User: What surface does this nanobody cover on its target, a cupin domain-containing protein from Longimicrobium sp.?

Target sequence: MKRLSADPPAARAERPSTAVLHDEANVRVIAFHLLPGQQVPPHHSAGTVLVHVVSGTGTLRGDGAEETLGPGESAVYAPGETHSIQCGEGGPLHFLAIISPRPG

Starting nanobody: QVQLVESGGGLVQAGGSLRLSCAASRSDLNFAFMGWYRQAPGKQRELVADISLKGKTIYADSVKGRFTIARDNAKNTAYLQMNSLKPEDTAVYYCNALDFGPRGEELWGQGTQVTVSS

Here is the predicted structure of the unmutated complex.
């Protein structure tokens, strides 16, 4: 059993901050910390992507859909689905991306 | 494997200019962010400049007005034009790139030395 950090990576003014919490063949877990005005721009993964919001509010966009998620809420992106995550204006966004199988 | 290769460093007199280049070893990648960091002896690595895929730039206060970052997305290459160089700009300059696509990773170059003599 491996305990993962509950703390977000330190924020970066220049770009979204990330930390790889776990990286194995079947799963990668990445923590993200975004400030207002930052986004993870449109991209895709070969694997399934689960996004889980830890704190703050984010607008998640997928193929033809947009959802605003807050703490404890999750969304799943299908393999190859283009997605983006925008930090809300009310404060920092901390979320986890769980990707299976491991990208790359 | 993707590698970042810096070039353009060297020795220059104060007041002079240098242009650094950073090329990815594979041109089929579009990094969401490319940037330059530097580390002087005995100091922590610090941000110099960052540029997003769409061209948004951020600079450290110490280099604003003197340094300009640019990128050529077709070549997956970032450039740092350094003008009005000062001895305190002496450092190893590291290229950095961040992508969220299939690789989802932050990459660092090996660094290039910039030395500014008085």

Model: It covers a loop carrying the target's R12, E14, R15 and P16, a neighbouring patch formed by F32, V40, P41 and H43, and R28 on a strand. Numbering is sequential along each chain, without an antibody scheme. All structures and outcomes here come from a structural model, so they are plausible predictions that no measurement has verified.

User: The starting design is our template. What does P102Y do in its CDR3?

Model: The proline only grazes the target's H44, P103 and G104. With tyrosine, predicted affinity is higher, and this becomes the template. Y102 rests against the target's G104 and forms a backbone-to-backbone hydrogen bond with it, perhaps helped by removing proline's constraint. The binder's R103 gains a salt bridge to the target's D23, while its F100 loses contact with P16 and a backbone hydrogen bond to H43.

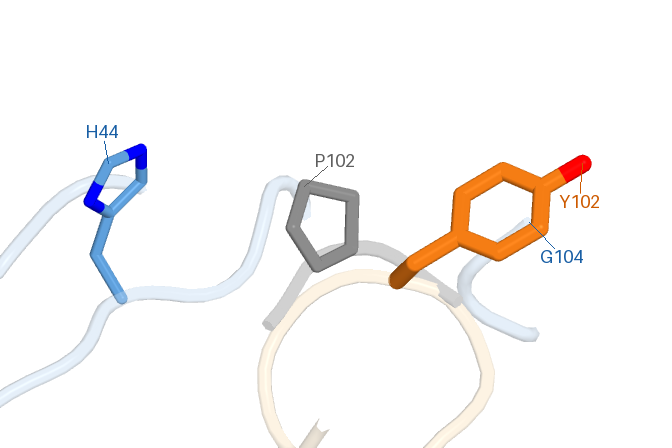
P102Y near the target's H44 and G104, with the old side chain gray, the new one orange and target residues blue. Throughout, dashed lines are the polar contacts of just the one model drawn; only those that persist from model to model count as bonds in the text.

User: What about L98Y, also in CDR3?

Model: L98 lies against the target's R15. The mutation is predicted to be strongly deleterious. Tyrosine contacts and hydrogen-bonds to the target's T18 instead, which probably cannot replace leucine's fit against the arginine.

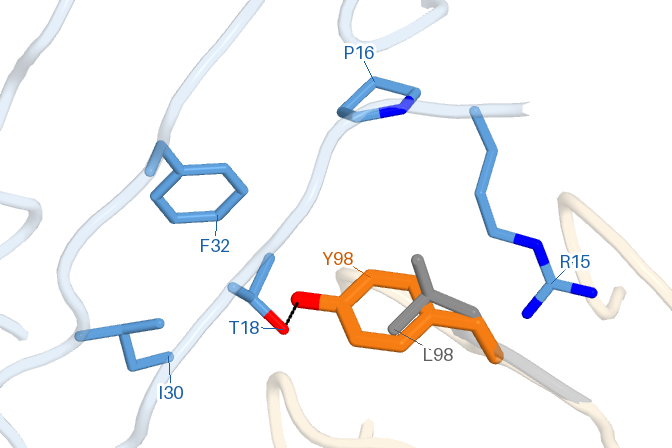
L98Y with the target's R15, P16, T18, I30 and F32.

User: And shortening a CDR3 acid with E106D?

Model: E106 forms salt bridges with the target's R12 and R15. The variant is a much better predicted binder and becomes the template. D106 keeps only the R12 bridge, but the loop's contacts shift: F100 regains the target's P16, and the backbones of the binder's Y102 and G104 bond to R28 and T18 respectively. The previous template's new bonds to the target's G104 and D23 go, as does one from the binder's Y37 to R12. The shorter acid may let the whole loop settle better.

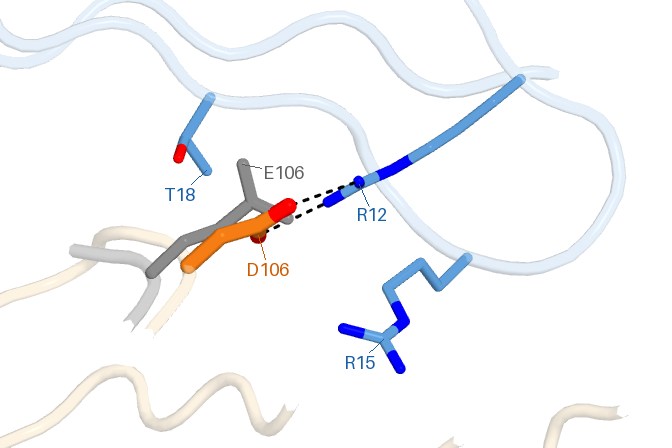
E106D with the target's R12, R15 and T18.

User: How does F33R fare in CDR1?

Model: F33 sits against the target's R15 and P16. Predicted binding is greatly reduced, and the model finds no reliable placement for the nanobody. Losing the flat ring and putting a positive charge beside R15 could both contribute.

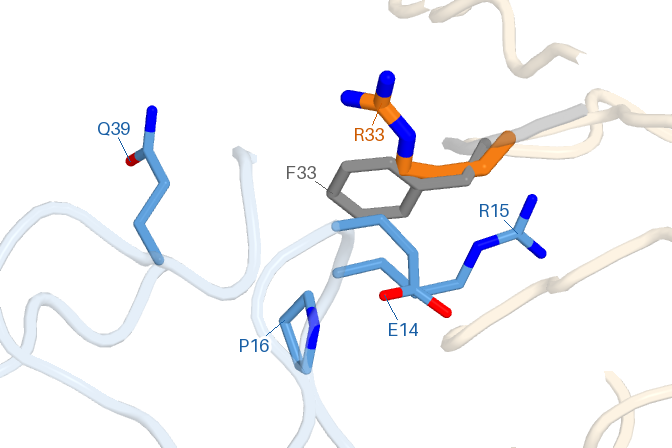
F33R with the target's E14, R15, P16 and Q39.

User: What happens with G104D in CDR3?

Model: The binder's G104 makes a backbone hydrogen bond to the target's T18. The mutation is predicted to be neutral, so the template stays. Aspartate keeps that bond, forms a salt bridge with the target's R28 and touches I30. These added contacts bring no clear benefit here.

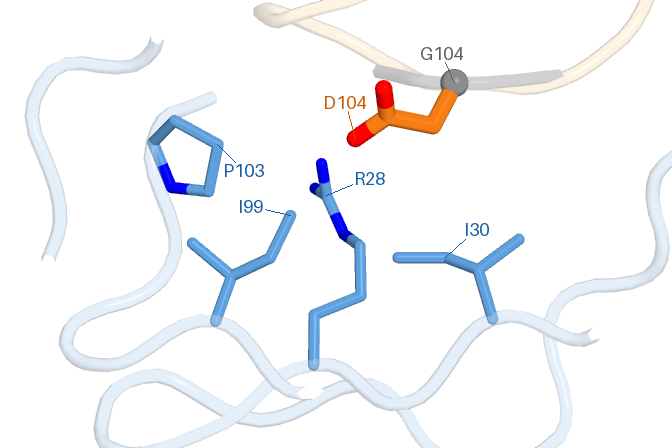
G104D with the target's R28, I30, I99 and P103.

User: Suppose L98Y, G101Q and Y102F come together in CDR3?

Model: L98 contacts the target's R15, and G101 brushes H43, H44, S45 and P103. Y102 touches the target's G104 and bonds to R28 through its backbone. Predicted affinity is far lower, with no dependable model of the complex. L98Y was already damaging on an earlier template and may be enough, but this round cannot separate the mutations.

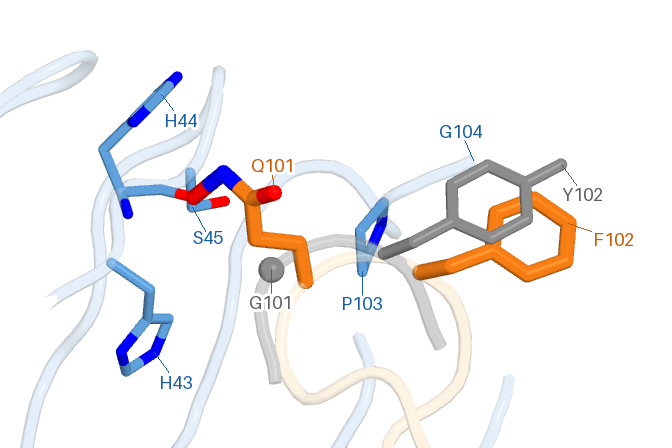
G101Q and Y102F with the target's H43, H44, S45, P103 and G104.

User: What does D50S do in CDR2?

Model: D50 lies against the target's E14 and forms a salt bridge with R15. The variant is predicted to bind much more weakly. Serine still touches E14, and the binder's Y37 regains its bond to R12, but the salt bridge is gone. That charge pair is probably a main anchor.

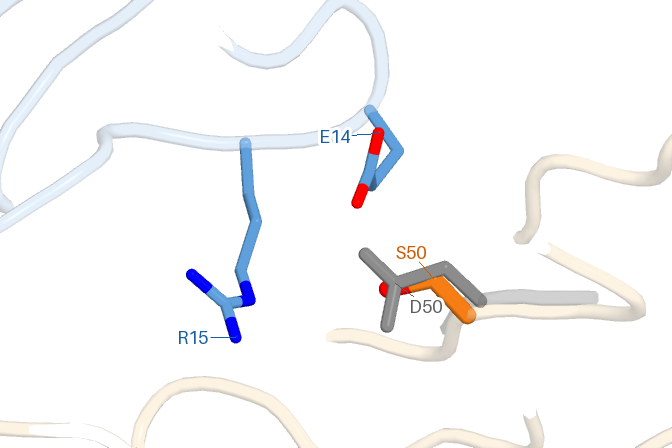
D50S with the target's E14 and R15.

User: And I58V, in the same loop?

Model: I58 rests against the target's E14. Predicted binding is essentially unchanged, and the template stays. Valine makes the same contact, so isoleucine's extra carbon seems dispensable.

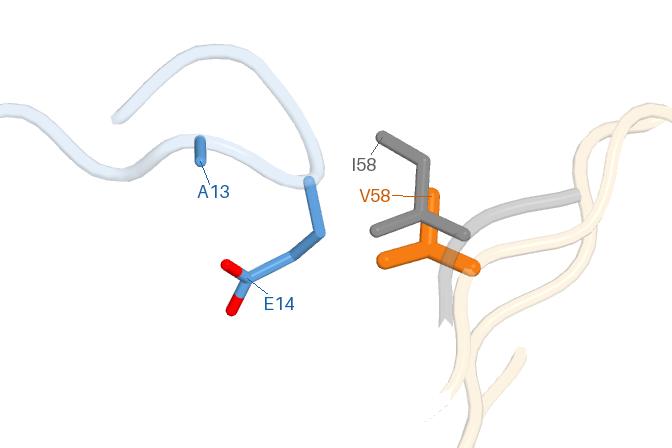
I58V with the target's A13 and E14.

User: What comes of G101L in CDR3?

Model: G101 lightly touches the target's H43, H44, S45 and P103. Leucine gives a far poorer predicted binder. It only skims H44 and P103, and the binder's A32 loses contact with the target's P41. The loop may need glycine's small size or backbone freedom here.

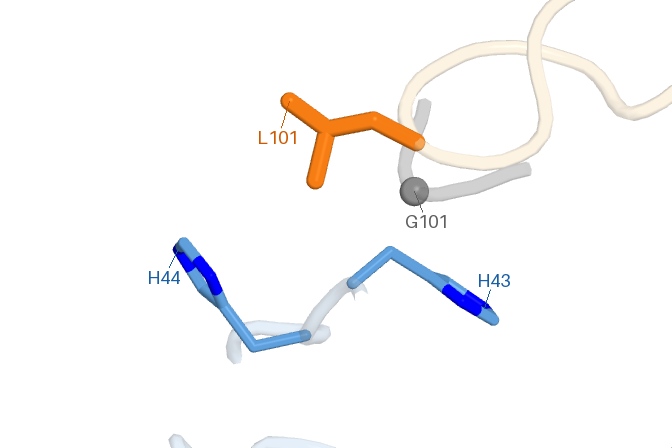
G101L with the target's H43 and H44.

User: How about pairing N96D with G104D in CDR3?

Model: N96 hydrogen-bonds to the target's R15, and the binder's G104 backbone to T18. Together the mutations are predicted to be beneficial, and both enter the template. D96 forms salt bridges with the target's R12 and R15, while D104 keeps the T18 bond and adds R28 and I30 as before. The binder's Y37 bonds to R12 again, and its R103 no longer sits close to the like charge of R28. Since G104D alone was neutral, the gain probably comes from the new acid beside the arginines at 96, alone or in concert with D104.

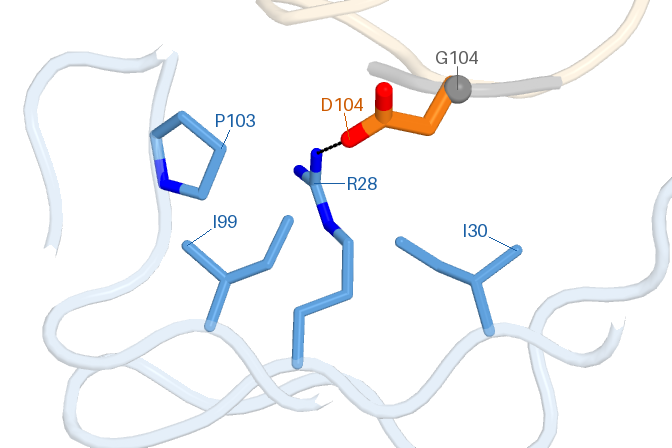
G104D with the target's R28, I30, I99 and P103.

User: What does G101W do on this template?

Model: It replaces the glycine that skirts the target's H43 to S45 and P103. Predicted affinity is lower. Tryptophan does lie against H43, but the binder's R103 loses its backbone hydrogen bond to R28. As with leucine, a side chain here seems to disturb contacts elsewhere.

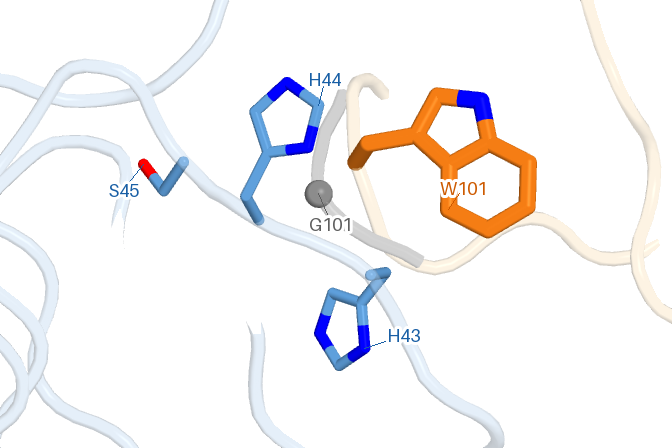
G101W with the target's H43, H44 and S45.

User: And I58V in this background?

Model: The isoleucine still touches the target's E14. The mutation is again predicted to be neutral and is not kept. Valine preserves the contact, suggesting that either branched side chain serves.

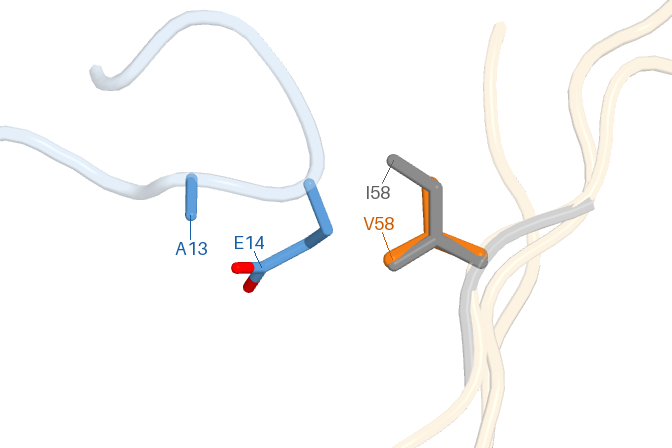
I58V with the target's A13 and E14.

User: What about K56R in CDR2?

Model: K56 has no lasting contact with the target. Predicted affinity is about the same, so the template stands. Arginine finds no stable partner either, which likely explains the indifference.

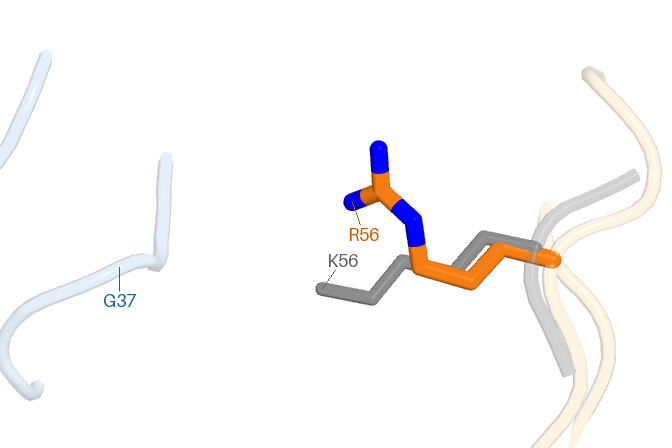
K56R with the target's G37.

User: What if F33E in CDR1 is combined with R103Y in CDR3?

Model: F33 covers the target's R15 and P16, and R103 bonds to R28 through its backbone. The pair is predicted to be highly deleterious, and no convincing bound arrangement emerges. Losing the ring at 33 would fit the F33R result, but neither mutation is tested alone.

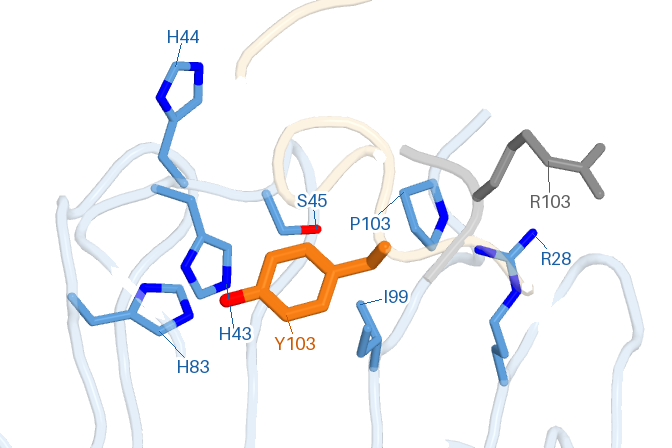
R103Y, laid onto the earlier design's pose, with the target's R28, H43, H44, S45, H83, I99 and P103.

User: How do L29I, I58V and Y102F fare together?

Model: L29, in CDR1, makes no persistent target contact, and I58 touches the target's E14. Y102 lies against the target's G104, with a backbone bond to R28. Predicted binding is improved, and all three join the template. I29 remains out of contact, V58 and F102 keep their predecessors' contacts, and the binder's Y37 and D96 lose their links to R12. The contacts do not explain the gain. I58V alone was neutral, which points to L29I, Y102F or the combination.

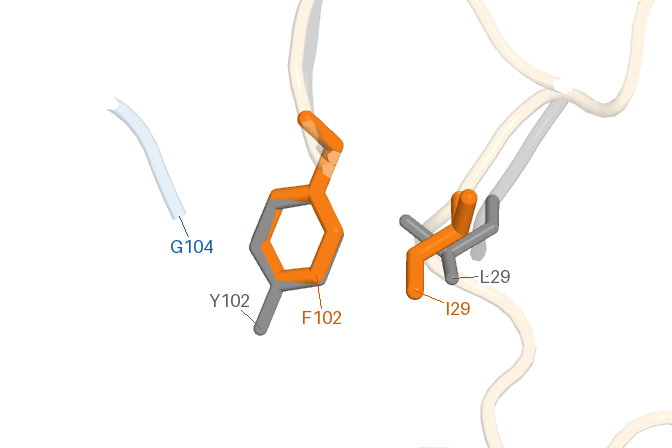
Y102F and L29I, with the target's G104.

User: What about a larger ring in CDR3, F100W?

Model: F100 nestles among the target's P16, F32, V40, P41 and H43. With tryptophan, the nanobody is predicted to bind far more weakly. The ring keeps those neighbours and also reaches T18, but the binder's D104 loses its salt bridge to R28. The site probably suits phenylalanine's size, with extra bulk displacing the loop.

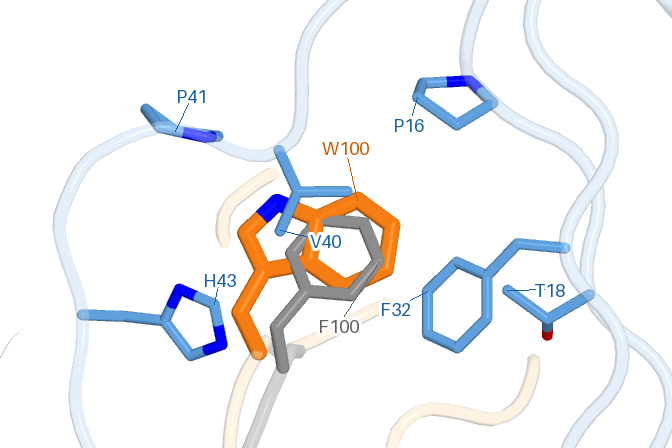
F100W with the target's P16, T18, F32, V40, P41 and H43.

User: And A97Q, near the start of CDR3?

Model: A97 has only glancing contact with the target's R15. Predicted affinity is much lower, and the model cannot place the nanobody with confidence. So slight a contact does not explain this; glutamine may crowd the base of the loop.

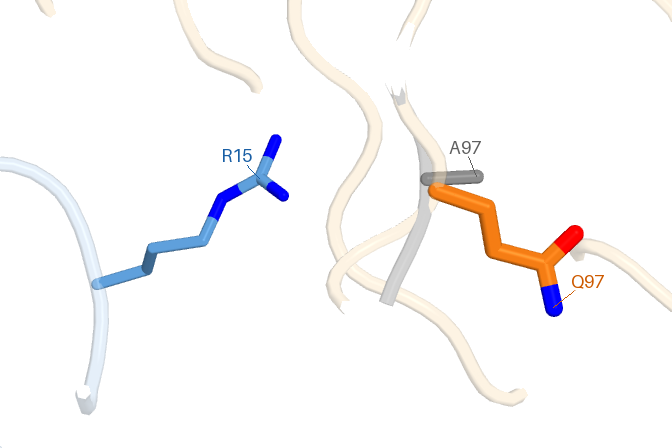
A97Q, laid onto the earlier design's pose, with the target's R15.

User: What does F33W do in CDR1?

Model: F33 lies over the target's R15 and P16. The variant is a poorer predicted binder. Tryptophan keeps both contacts and adds P41, but the binder's V58 loses touch with E14. An aromatic ring seems to preserve the docking better than a charged side chain, though this larger one may shift it.

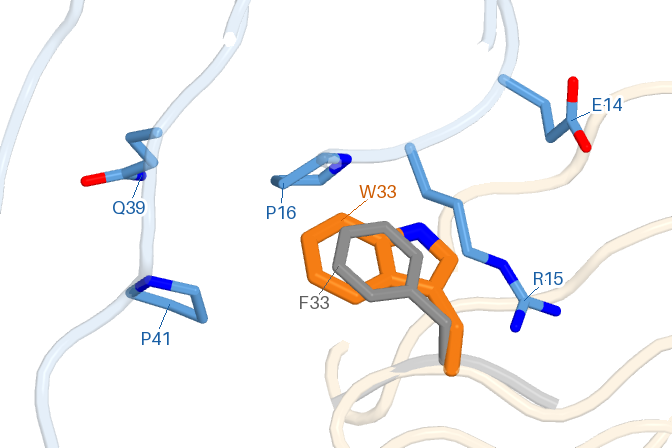
F33W with the target's E14, R15, P16, Q39 and P41.

User: Which design is best overall?

Model: The template carrying L29I, I58V, N96D, P102F, G104D and E106D. Its predicted affinity is far higher than the starting design's, and its interface is modelled with confidence.

Final nanobody: QVQLVESGGGLVQAGGSLRLSCAASRSDINFAFMGWYRQAPGKQRELVADISLKGKTVYADSVKGRFTIARDNAKNTAYLQMNSLKPEDTAVYYCDALDFGFRDEDLWGQGTQVTVSS

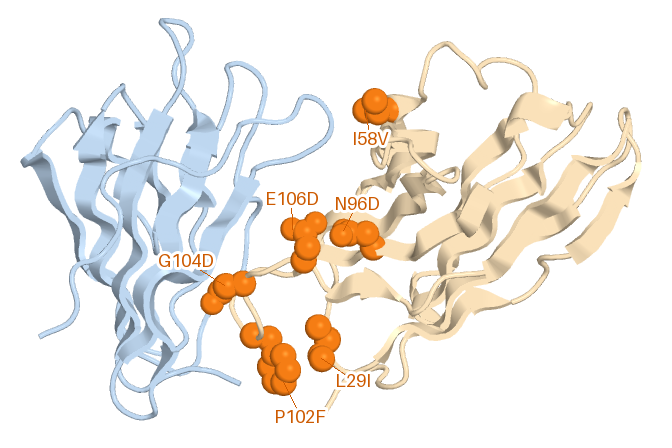
The whole final complex, with the target pale blue, the binder pale orange and side chains that differ from the start as orange spheres.

User: So what does this target want from a binder?

Model: The predictions favor acids around the target's arginines. In the final model, the binder's D50, D96 and D106 all pair with R15, and D106 also with R12. D104 pairs with R28, although it is neutral when added alone.

They also favor closely fitted nonpolar side chains on the binder: leucine at 98 against R15, phenylalanine at 33 over R15 and P16, and phenylalanine at 100 among P16, F32, V40, P41 and H43. The binder's Y37, L47 and either valine or isoleucine at 58 surround the target's E14. An aromatic residue suits position 102, and the backbone from 102 to 104 bonds to the target's R28 and T18.

They disfavor removing the binder's acid at 50, placing a charge at 33, enlarging 33, 97, 98 or 100, and replacing the glycine at 101. Bigger side chains often reach new target residues yet lower predicted affinity, so an added contact should be weighed against what it displaces.